Nanobody variants against a bacterial glutaredoxin family protein

The target was a glutaredoxin family protein from bacteria.

Target sequence: MPGTPQVTLYTRKGCCLCDDAKRVLESVRSRAVFELHEVDIDTDAGLRSSYNDEVPVIAINGRKAFKYRVSERELLKKLAARA

Starting nanobody, numbered sequentially along the chain: QLQLVESGGGLVQPGGSLRLSCEASGFTVSLNDMAWYRQAPGKQRELVAFITSRGSTHYADSVKGRFTISRDNAKNTVYLQMNSLRPEDTAIYYCAKLADGGMDDDADYWGKGTPVTVSS

Predicted complex (target, then binder):
């Protein structure tokens, strides 16, 4: 039984690239089934230390897939490959 | 058939300003992620800034607050406004069309570059 892909968006408030990545994730929801977990790195000291200004990061099933930029096409491709 | 032509480089004194231009042909700038890279003698090419198709921007730490990437969609042109220039900004500056994303900031196409020298 295939599990629903778990997509994590590591993000920060006031981050334009993060807003763009979120927009792409939402636009893909009509064509792909996945669970989205948004993680504000500023709420976790370990994440803030690890990511700081290097957001957004998108992970699929715990493995990093995109940093900074993501397109609908590449996202759909990796969701299918990692499903 | 894709072309990126940079211009606006030159010799400038420290503290000075330059505006680089990158005219694109064969594709639409506003539909793509565009970037500026630079390469100083003896060093590897490094990302300076990019602007996404949606208009979001990113800057290397070394240029934040001094450089501004922008575009003019009607002219199919990307700009890099460089203020408060320092000798360490001396490099050949390259315009690039970025790939669709991933873990690296890979470029699909590069211009020929425009040299910038910051020297007293």
């Amino acid at each position: 039984m295939p599990g629903t892909p778990q997509v994590t968006l590591y993000t920060r408030k006031g981050c334009c690239l993060c807003d763009d990545a979120k927009r792409v994730l939402e636009s893909v929801r009509s064509r792909a089934v996945f669970e989205l977990h948004e993680v504000d790195i500023d709420t976790d000291a370990g994440l803030r230390s690890s990511y700081n200004d290097e957001v957004p990061v998108i992970a699929i099933n715990g493995r990093k897939a995109f940093k900074y930029r993501v397109s609908e096409r590449e996202l759909l491709k990796k969701l299918a490959a990692r499903a | 058939q894709l072309q990126l032509v940079e211009s606006g480089g030159g010799l400038v004194q420290p503290g000075g300003s330059l505006r680089l231009s990158c005219e694109a042909s064969g594709f639409t700038v506003s539909l793509n992620d565009m970037a500026w890279y630079r390469q100083a003698p003896g060093k590897q090419r490094e990302l300076v800034a990019f602007i996404t198709s949606r208009g979001s921007t990113h800057y290397a730490d070394s240029v934040k607050g001094r450089f501004t990437i922008s575009r003019d969609n009607a002219k199919n042109t990307v700009y890099l406004q460089m203020n408060s220039l320092r000798p360490e900004d001396t490099a050949i500056y390259y315009c690039a069309k970025l790939a669709d994303g991933g873990m690296d900031d890979d470029a699909d196409y590069w211009g020929k570059g425009t040299p910038v020298t910051v020297s007293s």

All structures and outcomes described here were predicted by computation, and none has been verified in the laboratory.

Trial 1. The replacement F50N, in CDR2, underperformed the starting design in silico by a wide margin. The phenylalanine had rested against target residues L17, Y68 and R69, whereas the asparagine variant could not be placed on the target with confidence. A small polar amide was probably a poor substitute for a ring that covered aliphatic and aromatic surfaces at once. The starting design remained the template, the best design so far and the basis for the next trial.

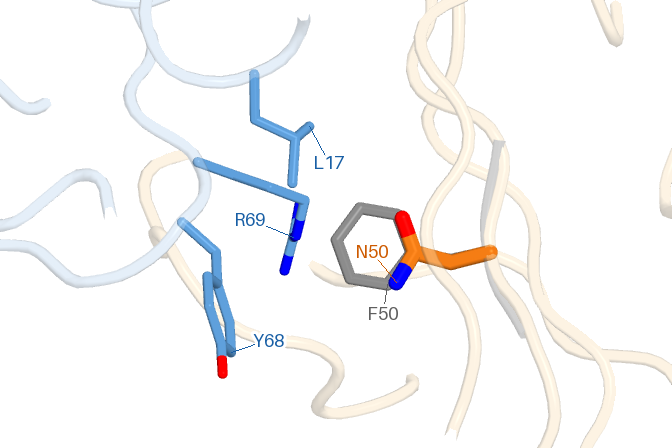
F50N laid onto the template's pose beside target L17, Y68 and R69, with the old side chain in gray, the new one in orange and target residues in blue. The close-ups each come from a single predicted structure, whose polar contacts are dashed; the discussion ignores those that don't recur across predictions.

Trial 2. With S56I in CDR2, the nanobody was expected to be a much weaker binder than the template. The serine had lain against target C16 and L17 and formed a hydrogen bond with D20 on the same helix. No reliable complex emerged with isoleucine, which cannot make that side-chain bond and whose branched shape may also have crowded the helix.

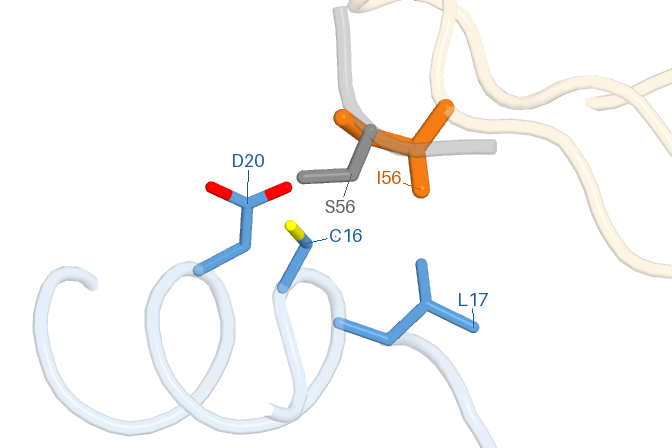
S56I with target residues C16, L17 and D20.

Trial 3. G101W, in CDR3, greatly underperformed the template in silico. The glycine had only grazed target F66 and R69, yet with tryptophan the binding mode became uncertain. Sparse contact evidently did not guarantee free space. The indole may have been too large, or the loop may have needed a backbone conformation that glycine adopts most easily.

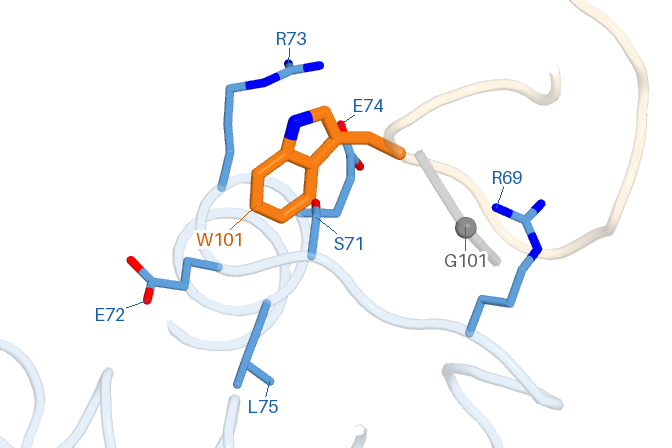
G101W laid onto the template's pose, with target R69 and residues S71 through L75.

Trial 4. A far weaker binder was predicted for D100Q, also in CDR3. In the template, the aspartate formed a salt bridge with target R73, lay near the like charge of E74, and shared a main-chain hydrogen bond with S71. The glutamine variant had no well-defined position on the target. Since glutamine is polar but neutral, the result suggested that attraction to R73 outweighed repulsion from E74, although the longer side chain could also have mattered.

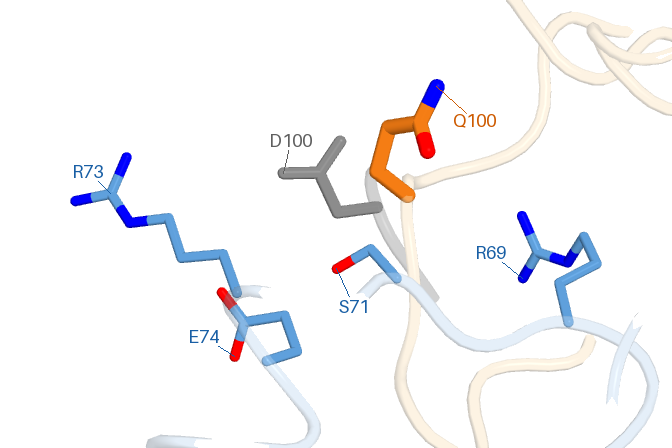
D100Q with target residues R69, S71, R73 and E74.

Trial 5. R54Y, in CDR2, outperformed the template in silico. The arginine had contacted target D20 and R23, bringing its positive charge close to that of R23. Tyrosine kept both neighbours and also reached target V24. Elsewhere, binder D100 gained contact with target E74, while framework residue K64 of the binder lost its salt bridge to target D53. The benefit plausibly came from removing the repulsion and laying a broad neutral ring along the helix. The R54Y variant became the template.

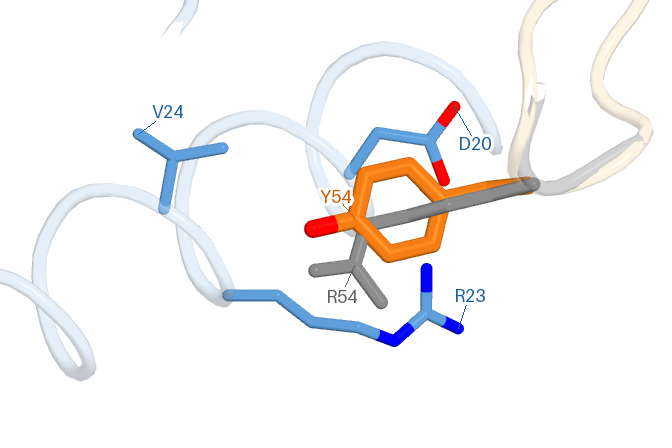
R54Y with target residues D20, R23 and V24.

Trial 6. The CDR3 replacement D105I was expected to give a stronger binder than the template. The aspartate had formed a salt bridge with target R69; isoleucine gave this up and settled against target Y68. Because binder D33 already paired with R69, a second carboxylate may have been worth less than a nonpolar contact with the tyrosine ring. The replacement was retained, so the template now carried R54Y+D105I.

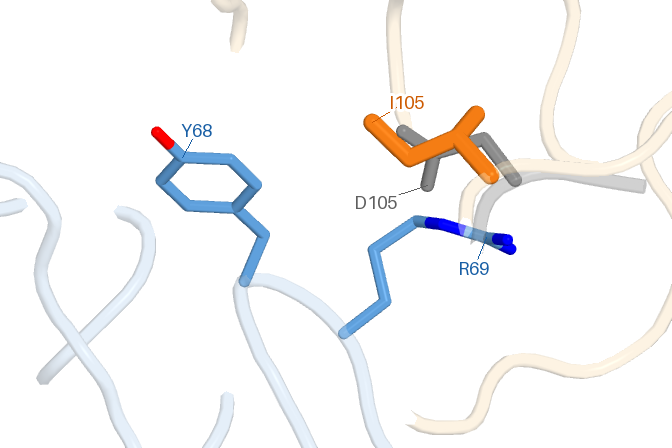
D105I with target residues Y68 and R69.

Trial 7. S56M, in CDR2, fell far short of the new template in silico. Serine had offered a hydroxyl to target D20 while fitting beside C16 and L17, and the methionine variant yielded no trustworthy arrangement of the two proteins. Methionine is flexible and unbranched, so branching alone was unlikely to explain the earlier isoleucine result. Both residues added bulk and removed the hydroxyl.

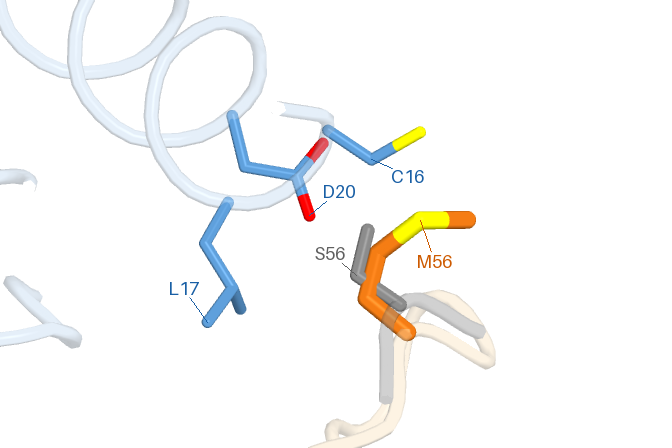
S56M with target residues C16, L17 and D20.

Trial 8. T57L, at the next position in CDR2, performed about as well as the template in silico. Threonine and leucine alike made only glancing contact with target L17. The position appeared to be peripheral, so that trading a hydroxyl for more hydrocarbon mattered little, even directly beside the sensitive binder residue S56. The template kept its threonine.

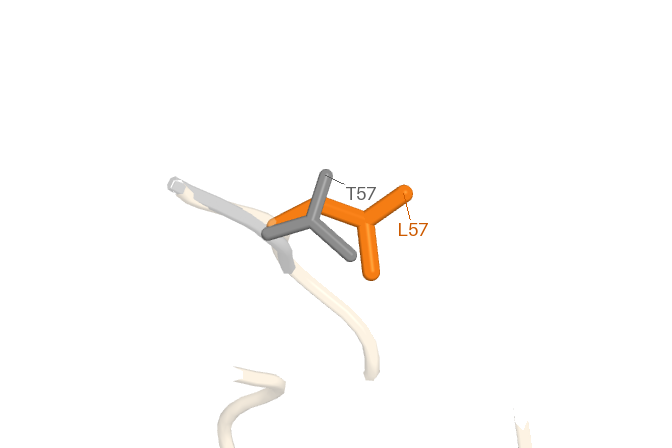
T57L, with no target residue near enough to be drawn.

Trial 9. Predicted binding was essentially unchanged by M103Y in CDR3. Methionine had extended along the target strand formed by K64, A65, F66 and K67. Tyrosine covered the same stretch and added a hydrogen bond between its own backbone and that of target A65. Either large, mostly nonpolar side chain seemed to suit this surface, and the extra bond brought no evident net advantage. Methionine was retained.

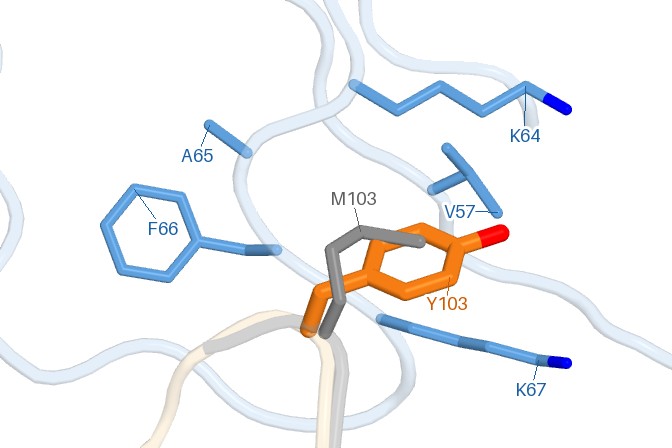
M103Y with target residues V57, K64, A65, F66 and K67.

Trial 10. The variant carrying L98Q in CDR3 was expected to bind much more weakly than the template. Leucine had pressed against target R69, whereas glutamine scarcely reached it. Although arginine is charged, its methylene chain and the flat faces of its guanidinium group associate well with nonpolar neighbours. The leucine probably supplied such a surface, which an amide of similar size could not.

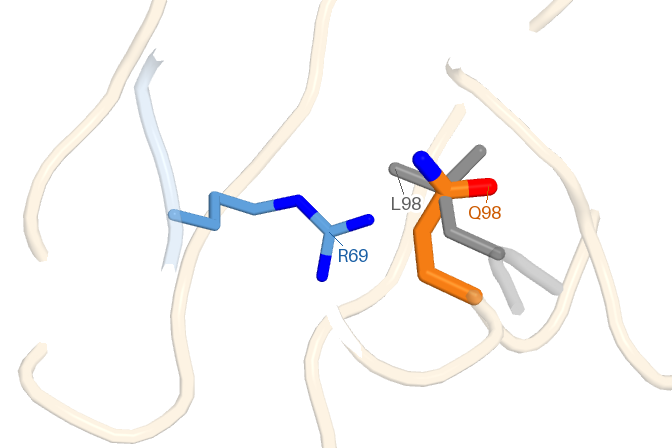
L98Q with target residue R69.

Trial 11. L98D, at the same site, underperformed the template severely in silico. The leucine's contact with target R69 gave way to a complex too uncertain to interpret. An acid beside an arginine might in principle form a salt bridge, but aspartate is short and costly to remove from water. Together with the glutamine result, this pointed to a need for nonpolar packing at binder position 98.

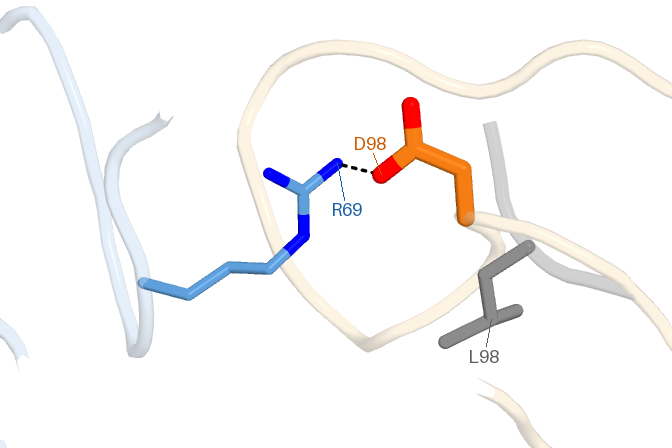
L98D with target residue R69.

Trial 12. With A99L in CDR3, the design ran roughly level with the template in silico. Alanine had formed a hydrogen bond to target R69 through its backbone, and leucine preserved that bond without adding a contact. An interaction made by the main chain can survive a change of side chain, which probably explained the tolerance. The replacement was not carried forward.

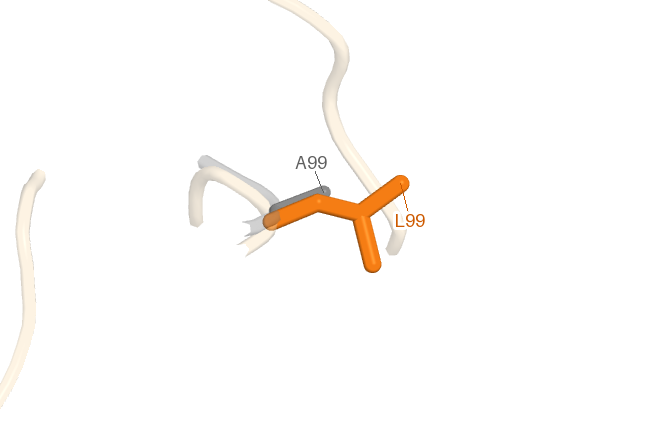
A99L, with no target residue close enough to appear.

Trial 13. S56R, in CDR2, was predicted to make a far weaker binder than the template. Arginine maintained the contacts with target C16 and L17 and lay against D20, exchanging the serine's hydrogen bond for a salt bridge. However, it also put a positive charge near target R23, and binder Y54 lost its contact with that residue. Repulsion may have contributed, but excess size was the simplest explanation common to isoleucine, methionine and arginine here.

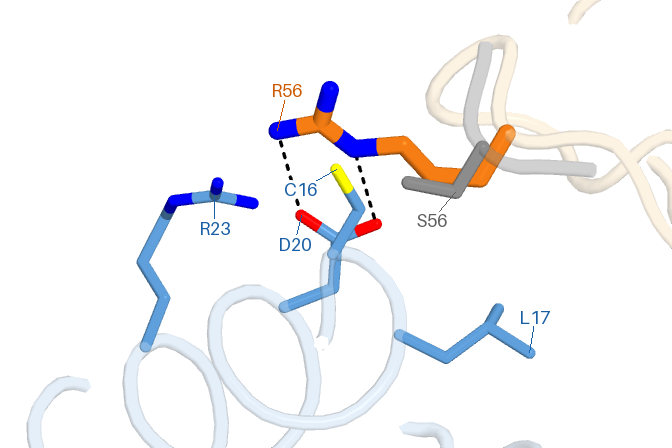
S56R with target residues C16, L17, D20 and R23.

Trial 14. In silico, the CDR3 replacement G101Y underperformed the template heavily. Where glycine had merely brushed target F66, R69 and E74, tyrosine packed against these and against V70 and S71. Binder D100 gained a backbone hydrogen bond to target R69 but lost its salt bridge with R73. Binder A99 also lost its bond to target R69, and binder Y54 its contact with target R23. The ring appeared to win its place by disturbing established interactions, consistent with the earlier tryptophan result.

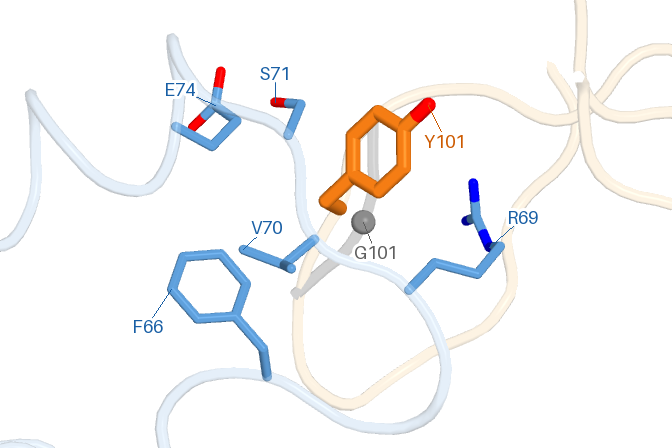
G101Y with target residues F66, R69, V70, S71 and E74.

Trial 15. Much weaker binding than the template's was expected from M103Q in CDR3. Glutamine formed a hydrogen bond to the backbone of target K64 and stayed against K64 and A65, but lacked the methionine's contacts with target F66 and K67. Tyrosine had preserved those contacts and been tolerated, so coverage of the whole stretch, including the nonpolar F66, seemed to matter more than an added hydrogen bond.

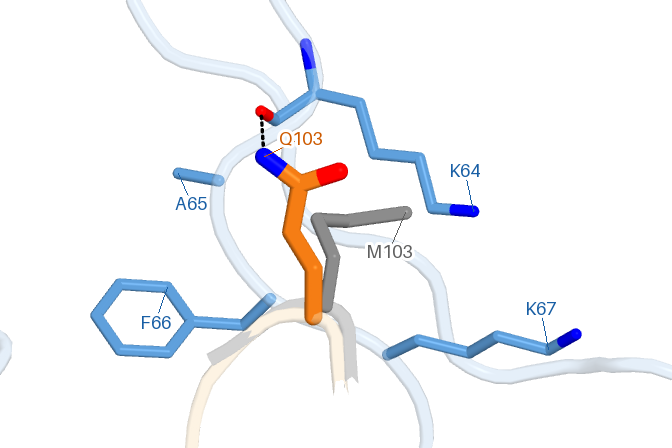
M103Q with target residues K64, A65, F66 and K67.

Trial 16. T52R, in CDR2, trailed the template by a large margin in silico. The compact threonine had sat against target R69, and no dependable binding geometry was obtained with arginine. A long cationic side chain would probably have both crowded and repelled R69, although this single replacement could not separate size from charge.

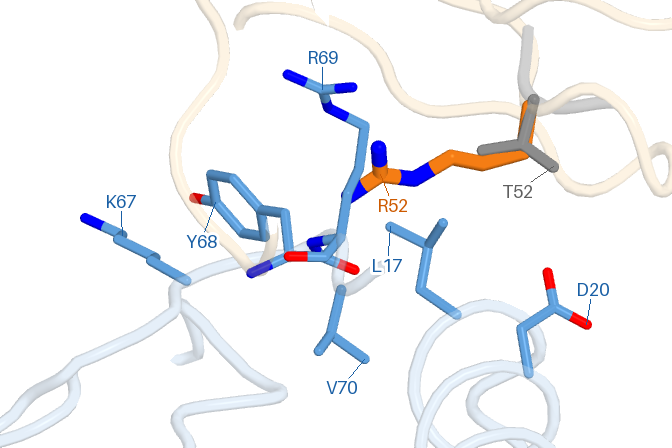
T52R laid onto the template's pose, with target L17, D20, K67, Y68, R69 and V70.

Trial 17. The CDR1 replacement D33Q was expected to give a much weaker binder than the template. Aspartate had contacted target R69 and formed a salt bridge with it. Glutamine stayed in contact but offered only a neutral hydrogen bond, and binder T52 no longer packed against R69. With the acid at binder position 105 already gone, the replacement left R69 without a salt bridge to the nanobody, a likely reason for the size of the loss.

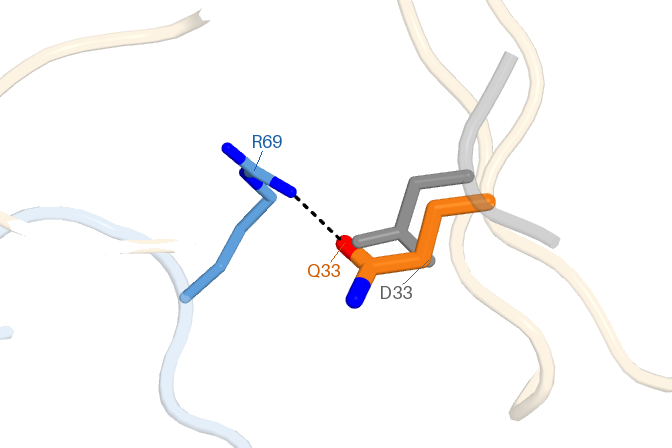
D33Q with target residue R69.

The best design overall carried R54Y+D105I. It far outperformed the starting nanobody in silico, and its interface was predicted with moderate confidence.

Final sequence: QLQLVESGGGLVQPGGSLRLSCEASGFTVSLNDMAWYRQAPGKQRELVAFITSYGSTHYADSVKGRFTISRDNAKNTVYLQMNSLRPEDTAIYYCAKLADGGMDIDADYWGKGTPVTVSS

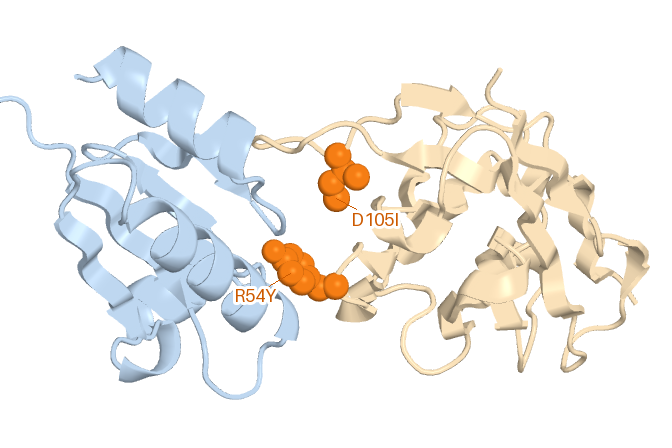
The final complex, with the target in pale blue, the binder in pale orange and the side chains introduced by R54Y+D105I as orange spheres.

The predictions favored a binder organized around target R69. Binder D33 supplied the opposite charge, F50 and L98 supplied nonpolar surfaces, the compact T52 fitted alongside, and the backbone at position 99 added a hydrogen bond. Neutralizing position 33, making position 50 or 98 polar, or placing arginine at 52 was strongly disfavored. At binder position 105, hydrophobic contact with target Y68 was preferred to a further salt bridge with R69.

Along the target helix running from C16 to V24, the predictions favored a neutral aromatic residue at binder position 54 and a small hydrogen-bonding residue at 56, with no positive charge close to target R23. In CDR3 they favored an acid at 100 facing target R73, glycine over a bulky ring at 101, and a large, mostly nonpolar residue at 103 spanning the target strand from K64 to K67. Binder H58, against target L17 and Y68, and binder G102, bonded to the backbone of target K67, also belonged to the interface but were not varied. Positions 57 and 99 accepted leucine without benefit, and added contacts at 56, 101 or 103 were disfavored when they came at the expense of the existing fit.